Side-chain substitutions in an antibody Fv against a PaaX-like protein

A protein surface crowded with carboxylates and lysines is well solvated, and a binder must repay each charged group for the water it displaces. The site studied here, on the transcriptional repressor PaaX-like central Cas2-like domain-containing protein from the Microgenomates group, poses this problem. All structures are computer models, and all effects on binding are predicted from them rather than measured.

Target: MKVILTTLDKNLDWVMVPSRAESYRRLKMGPKADLWDEFWKEYYASSVRDGVEKLLRKGKVEMREVGGVTEVKITNKGRNEVIKLKMGELGIQKLPIWDKKWRMVFFDVDELNKTKRDQLRKWLLKLGLKRMQRSVFVYPYPLEKEIRFLREVLGVPHGVKLVTAELIENDDDLKEIFDL

Starting Fv: VH: EVQLQESGPSLVKPSQTLSLTCSVTGDLLRVRRSSWIRKFPGNKLEYMGYIKLSGATYYHPSLKSRISITRDTSKNQHYLQLSSVTTEDTATYYCANRFLTYWGEGTLVTVSA VL: DIVLTQSPATLSVTPGDSVSLSCRASQSVKTYLHWYQQKSHESPRLLIKYASTLQSGIPSRFSGSGSGTDFTLSINSVETEDFGMYFCQQSYSEPWTFGGGTKLEIK

Predicted starting complex, target first:
């Protein structure tokens, strides 16, 4: 459930959810109604419970019982799925008419370890960038939003540089790759 | 080495559709996208349009209502159709790659009653 | 549409002369200007791409210069095989356009 993961990602803490043992009526009309209304007021309890159970089986949330209340928290696997969803929703916006500028992405070797570099390469290729070198990628359309998102997600605010080039000589191969 | 060759009728009557084929042989990777260009009597060149790898097309605005550029990748052929021709469409027609590096030999098409 | 104006329309020279052909754009095309040669009964041949880059296989007596609106094709010591039509073409803005051509002919 995209909505459940997104809600949990915003809070980054334990959030009350319905359990199998609690009826929808008891949640809406009982002493726990205000906890429910804080996070789930726009949703049916059965939909939230069913979604949480699926996410629990996939390891995207974890569950605990505290004070008679069932609570869930997003895991790192769940946050990675939220990242994938946001990347898919944002999508790189292609200009109707290419502005004839190239966007180049460079990794700052001093700010990134091997694991972070590998993760970044994976995401840049998934976004459709062309690898020019091990730490250099190119794309024809604006990437500011996508790069800002990646910096935040990887925790590397200074580890990725974005350059807009007015010209790359001998770029016909790039134009062919990007169908320009 | 890549070669492009235009083929089709050399004479077309007014109001009919001009249909040309561009056949690509040799190093096919150099011509995956094609352009069509024509040269009028008097040495005026006009870029007519091109077809992308995606199959989407770009057409010169003055031709947009009458032009169709298509391709058959299994045959390594690109096609030009120009409908409702007039004597003003008399020209030598060329196919080329996207960047106009490789050109066909050209074919003269005369539009005459 | 960006209009490319070539001058002169005709240039009569003797083999061995050095010549310059002009192409002027109605608005800036940056360096997105290309030069072609077309001899009688032949297809156009790319000479210079992106204002100044010599195409592979083209003799070094050909050179290009300029940016923005003002471009020049130079031929150092014209040879007999150089006579024919010369066209400039811009790829900065669609529709792509060609100049009207300069005819290089023997005096």

Numbering is sequential along each chain. Binder residues are marked HC (heavy chain) or LC (light chain), and unmarked residues are the target's. The site comprises helical Asp172, Lys175 and Glu176 and the loops around Lys100, Leu167 and Asp179.

The first mutant changes LC Tyr32 to Phe in CDR-L1 and LC Ser91 to Thr in CDR-L3. The tyrosine rests against Lys100, to which the serine's backbone hydrogen-bonds. Predicted binding worsens sharply from the start. No reliable pose emerges to explain why such conservative changes cost so much.

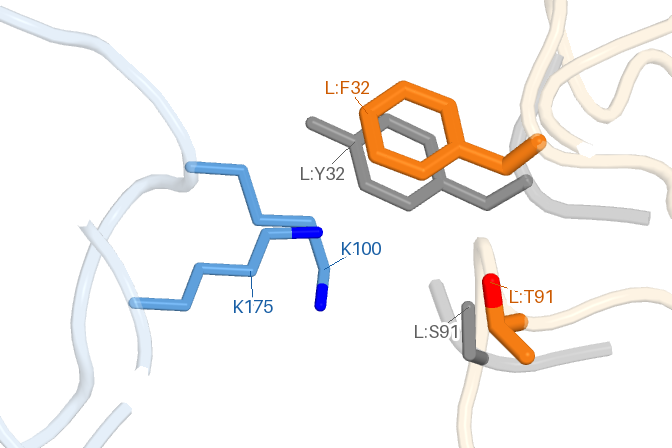
LC Tyr32 to Phe and LC Ser91 to Thr, with old side chains gray, new ones orange, and target Lys100 and Lys175 blue. In every panel, a dashed line is a polar contact in that particular model; the description keeps to bonds found in a majority of the models.

HC Arg33 to Gly, in CDR-H1, accompanies LC Tyr92 to Leu, in CDR-L3. The arginine forms salt bridges with Glu176 and Asp179 and hydrogen-bonds to nearby target backbone, while the tyrosine contacts Lys100. We expect much weaker binding than the starting design's. The complex is not modelled with confidence, though lost charge pairing may contribute.

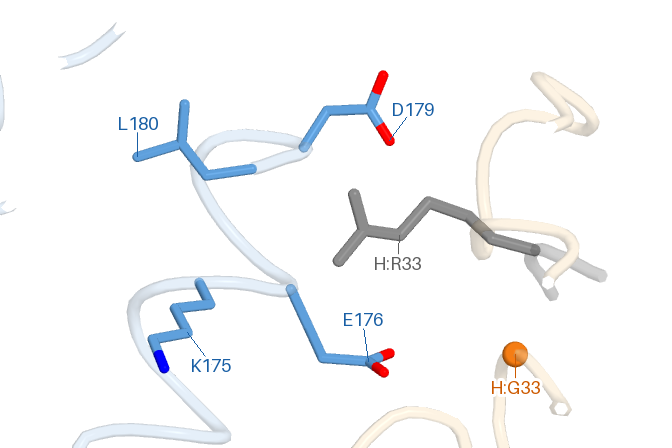
HC Arg33 to Gly, with Lys175, Glu176, Asp179 and Leu180.

HC Phe99 to Tyr alters a CDR-H3 ring lying against Asp172 and Lys175, and LC Tyr32 to Phe recurs beside Lys100. Against the start, this mutant ranks far lower in predicted binding. Its placement is uncertain, and neither hydroxyl change can be singled out.

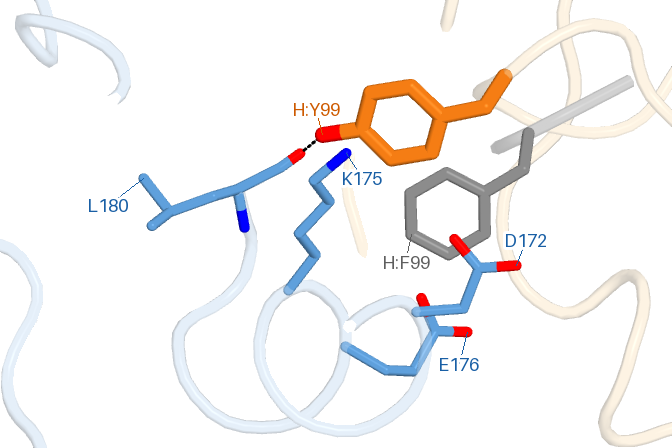
HC Phe99 to Tyr, with Asp172 and Lys175.

HC Phe99 to His and LC Ser91 to Tyr replace the same ring and the serine bonded to Lys100. Computed binding falls steeply. Without a dependable pose, the cause remains open.

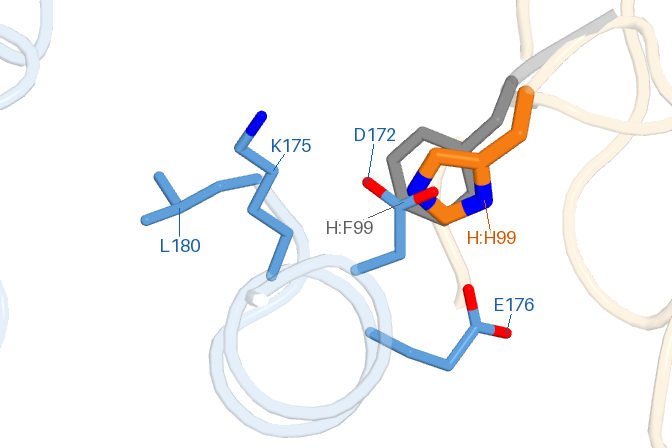
HC Phe99 to His, overlaid on the earlier pose, with Asp172 and Lys175.

HC Arg33 to Gly again removes the salt-bridging arginine, now with HC Leu53 to Lys in CDR-H2, where the leucine contacts Asp179. We expect binding on par with the start, which is retained. The glycine only grazes Glu176, but the lysine hydrogen-bonds to that residue's backbone. HC Lys52 and HC Ser54 gain bonds to Asp179, and HC Arg98 to Leu180, so the neighbors plausibly compensate.

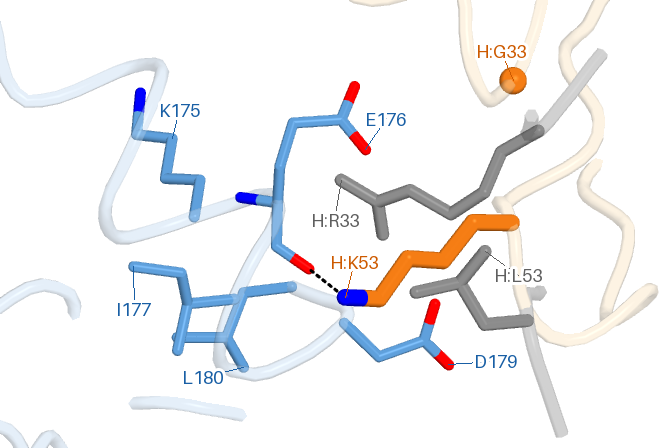
HC Arg33 to Gly and HC Leu53 to Lys, with Glu176 and Asp179.

LC Tyr50 to Asn replaces a CDR-L2 residue hydrogen-bonded to Asp172 and Lys175, and LC Ser91 to Glu alters the Lys100 contact. The pair ranks above the start in predicted binding and becomes the best design so far. The asparagine brushes Leu167, and the glutamate Lys100 and Lys175. The gain may reflect an acid near these lysines, or new hydrogen bonds from HC Arg98 to the Leu180 backbone and LC Thr53 to Glu169.

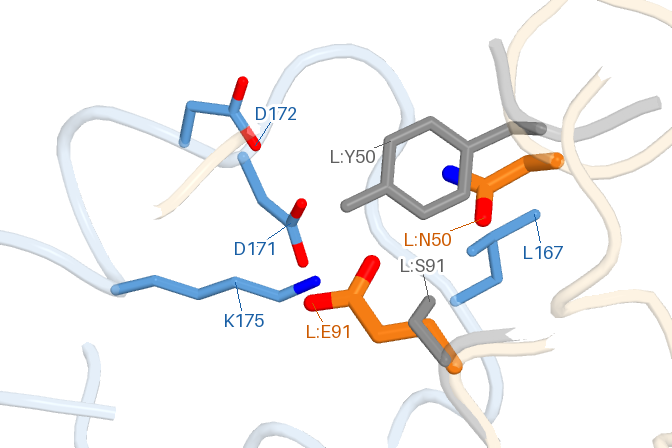
LC Tyr50 to Asn and LC Ser91 to Glu, with Leu167, Asp172 and Lys175.

On this background, HC Leu53 to Arg changes a residue touching Glu176 and Asp179, and LC Lys49 to Asn removes a framework salt bridge to Asp172. Predicted binding worsens greatly. The arginine pairs with Glu176, but the asparagine hardly reaches Asp172 and HC Arg33 loses its bond to the Lys175 backbone. These losses seem to outweigh the new bridge.

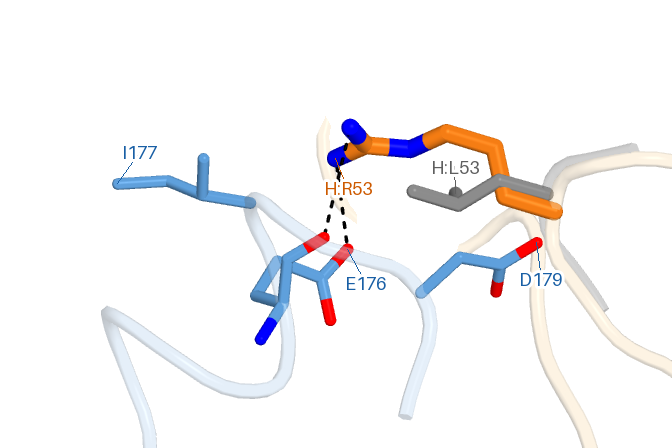
HC Leu53 to Arg, with Glu176 and Asp179.

HC Phe99 to His and LC Lys49 to Arg vary the ring and the cation that meet Asp172. We expect far weaker binding than for the best design so far. Both contacts survive, but the arginine lies close to Lys175. Charge repulsion or the more polar ring could be responsible.

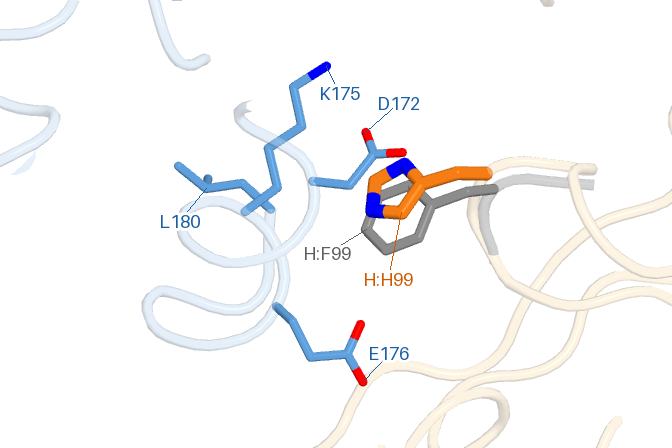
HC Phe99 to His, with Asp172 and Lys175.

HC Phe99 to Thr takes the ring off the helix, while LC Tyr32 to Lys replaces a tyrosine that now both touches Lys100 and bonds to its backbone. The mutant ranks far below the best design so far in computed binding. No trustworthy pose results, although a cation beside Lys100 may be unfavorable.

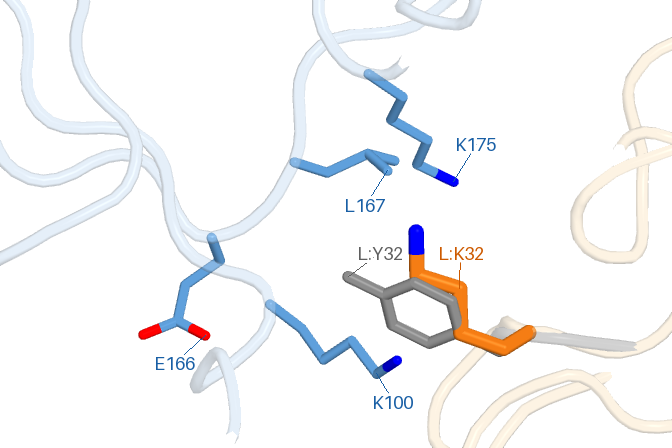
LC Tyr32 to Lys, overlaid on the earlier pose, with Lys100 and Glu166.

HC Arg33 to Ser shortens the partner of Glu176 and Asp179, and HC Phe99 to Tyr adds a hydroxyl to the ring on Asp172 and Lys175. Predicted binding drops sharply. The pose is unresolved, as with the earlier HC Tyr99 mutant, but either substitution could be the cause.

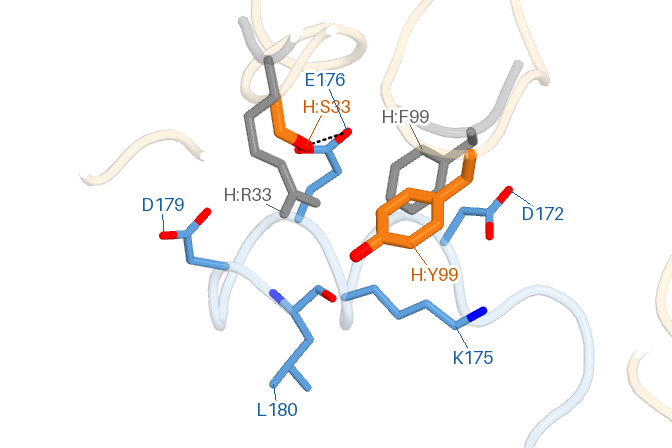
HC Phe99 to Tyr and HC Arg33 to Ser, with Asp172, Lys175, Glu176 and Asp179.

HC Arg33 to Asn, at the same salt bridges, comes with LC Thr53 to Tyr, replacing the CDR-L2 residue bonded to Glu169. We expect weaker binding than for the best design so far. The asparagine scarcely meets Glu176, and the tyrosine lies against Leu167 and Glu169 without a hydrogen bond. HC Lys52 and HC Ser54 again gain bonds to Asp179, apparently too little compensation here.

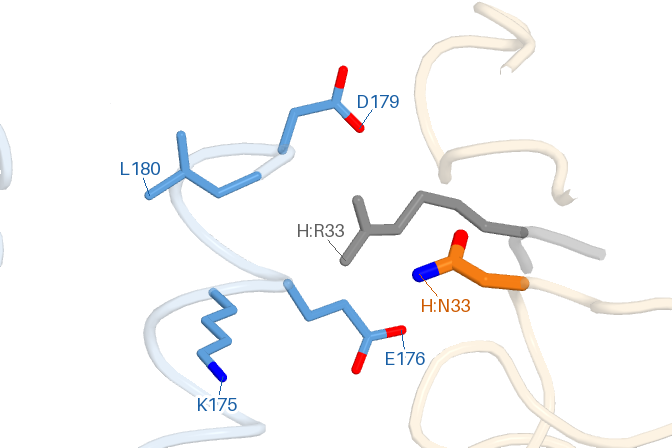
HC Arg33 to Asn, with Glu176 and Asp179.

HC Leu53 to Pro, at the contact with Glu176 and Asp179, joins LC Thr53 to Tyr beside Glu169. Predicted binding ranks below that of the best design so far. The tyrosine sits as before, but proline makes no lasting contact and HC Ser54 loses its backbone bond to Asp179. Proline lacks an amide hydrogen and may disturb this loop's grip.

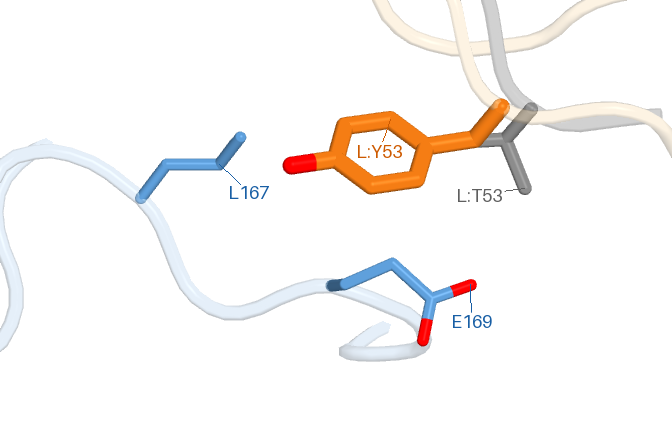
LC Thr53 to Tyr, with Leu167 and Glu169.

HC Phe99 to Ala and LC Tyr32 to His shrink the side chains lying on the helix and Lys100, respectively. Modelled binding worsens. Alanine reaches Asp172 but not Lys175, histidine only skims Lys100 and Glu166, and HC Arg98 loses its Leu180 bond. Reduced packing and hydrogen bonding are likely causes.

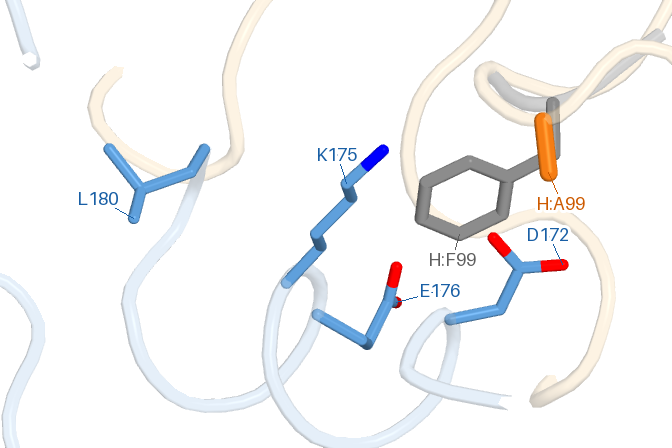
HC Phe99 to Ala, with Asp172 and Lys175.

LC Lys30 to Arg extends a CDR-L1 residue that just reaches Glu166, and LC Tyr92 to Leu replaces a ring against Lys100. We expect stronger binding, and this mutant becomes the best design so far. The arginine forms a salt bridge with Glu166 and bonds to the backbones of Asp99 and Lys100, despite lying against like-charged Lys101. Leucine keeps the Lys100 contact. The guanidinium network is an attractive explanation, though its effect is not isolated.

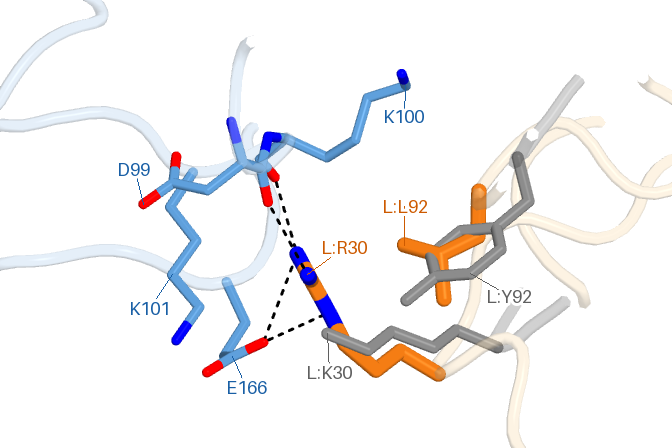
LC Lys30 to Arg and LC Tyr92 to Leu, with Asp99, Lys100, Lys101 and Glu166.

HC Arg33 to Tyr and HC Leu53 to His put rings in place of residues that contact Glu176 and Asp179. Against the best design so far, the mutant ranks far lower in predicted binding. Tyrosine leans on Glu176 and histidine keeps the backbone bond to Asp179. Loss of the arginine's bridges and the LC Thr53 bond to Glu169 probably outweighs polar gains elsewhere.

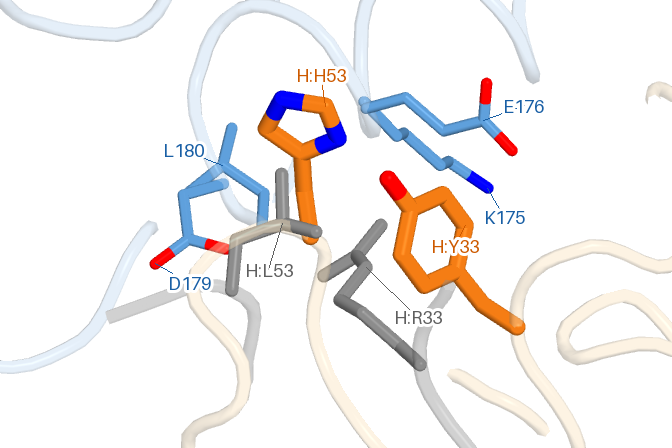
HC Arg33 to Tyr and HC Leu53 to His, with Glu176 and Asp179.

HC Ser34 to Val changes a CDR-H1 residue with no stable target contact, and LC Asn50 to Tyr restores the original residue where asparagine touches Leu167. Predicted binding improves, and both are kept. Valine also stays off the target. The tyrosine covers Leu167 and Asp171 and hydrogen-bonds to Asp171 and Lys175, while LC Glu91 gains a salt bridge to Lys175. These contacts may explain the gain, although valine could act indirectly.

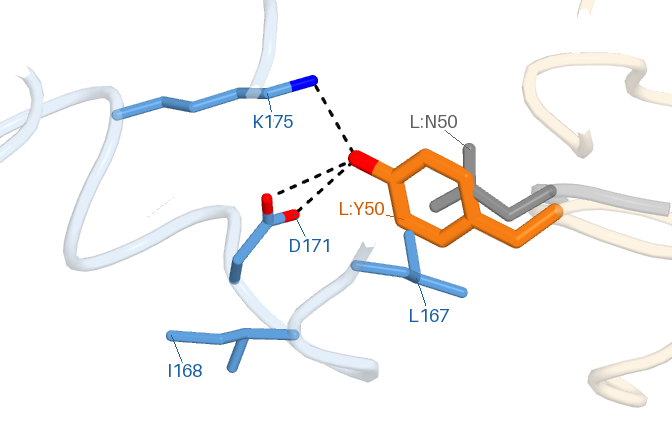
LC Asn50 to Tyr, with Leu167, Asp171 and Lys175.

This mutant is the best overall, carrying HC Ser34 to Val, LC Lys30 to Arg, LC Ser91 to Glu and LC Tyr92 to Leu. It is predicted to bind far better than the start, and its interface is modelled with moderate confidence.

Final Fv: VH: EVQLQESGPSLVKPSQTLSLTCSVTGDLLRVRRVSWIRKFPGNKLEYMGYIKLSGATYYHPSLKSRISITRDTSKNQHYLQLSSVTTEDTATYYCANRFLTYWGEGTLVTVSA VL: DIVLTQSPATLSVTPGDSVSLSCRASQSVRTYLHWYQQKSHESPRLLIKYASTLQSGIPSRFSGSGSGTDFTLSINSVETEDFGMYFCQQELSEPWTFGGGTKLEIK

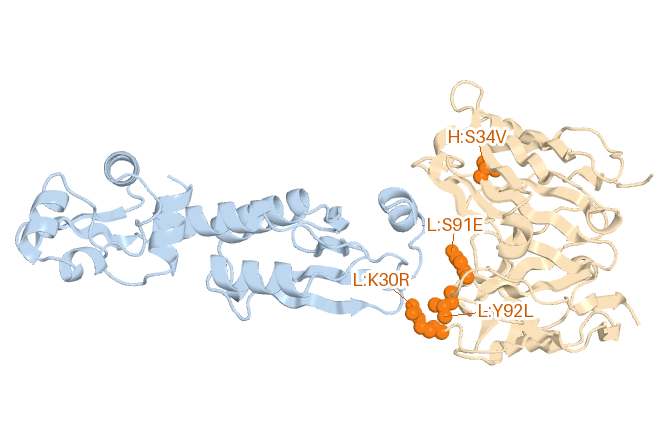
The final complex, with the target pale blue, the binder pale orange and side chains that differ from the start as orange spheres.

The predictions favor a binder that meets this target's acids with long cations: HC Arg32 and HC Arg33 at Glu176, the latter also at Asp179, LC Lys49 at Asp172, and LC Arg30 at Glu166. Arginine appears especially useful where it also bonds to exposed backbone. Around Lys100, Leu167 and Lys175, they favor aromatic or hydrophobic cover from HC Phe99, LC Tyr32, LC Tyr50 and LC Leu92, with LC Glu91 as a countercharge. Backbone hydrogen bonds from HC Leu53 and HC Ser54 hold Asp179.

Because all substitutions come in pairs, the cautions are inferences. The predictions disfavor replacing HC Phe99, LC Tyr32 or LC Lys49, and placing proline at HC position 53 or tyrosine at LC position 53. They also disfavor losing HC Arg33, which is tolerated only when glycine there is paired with HC Lys53.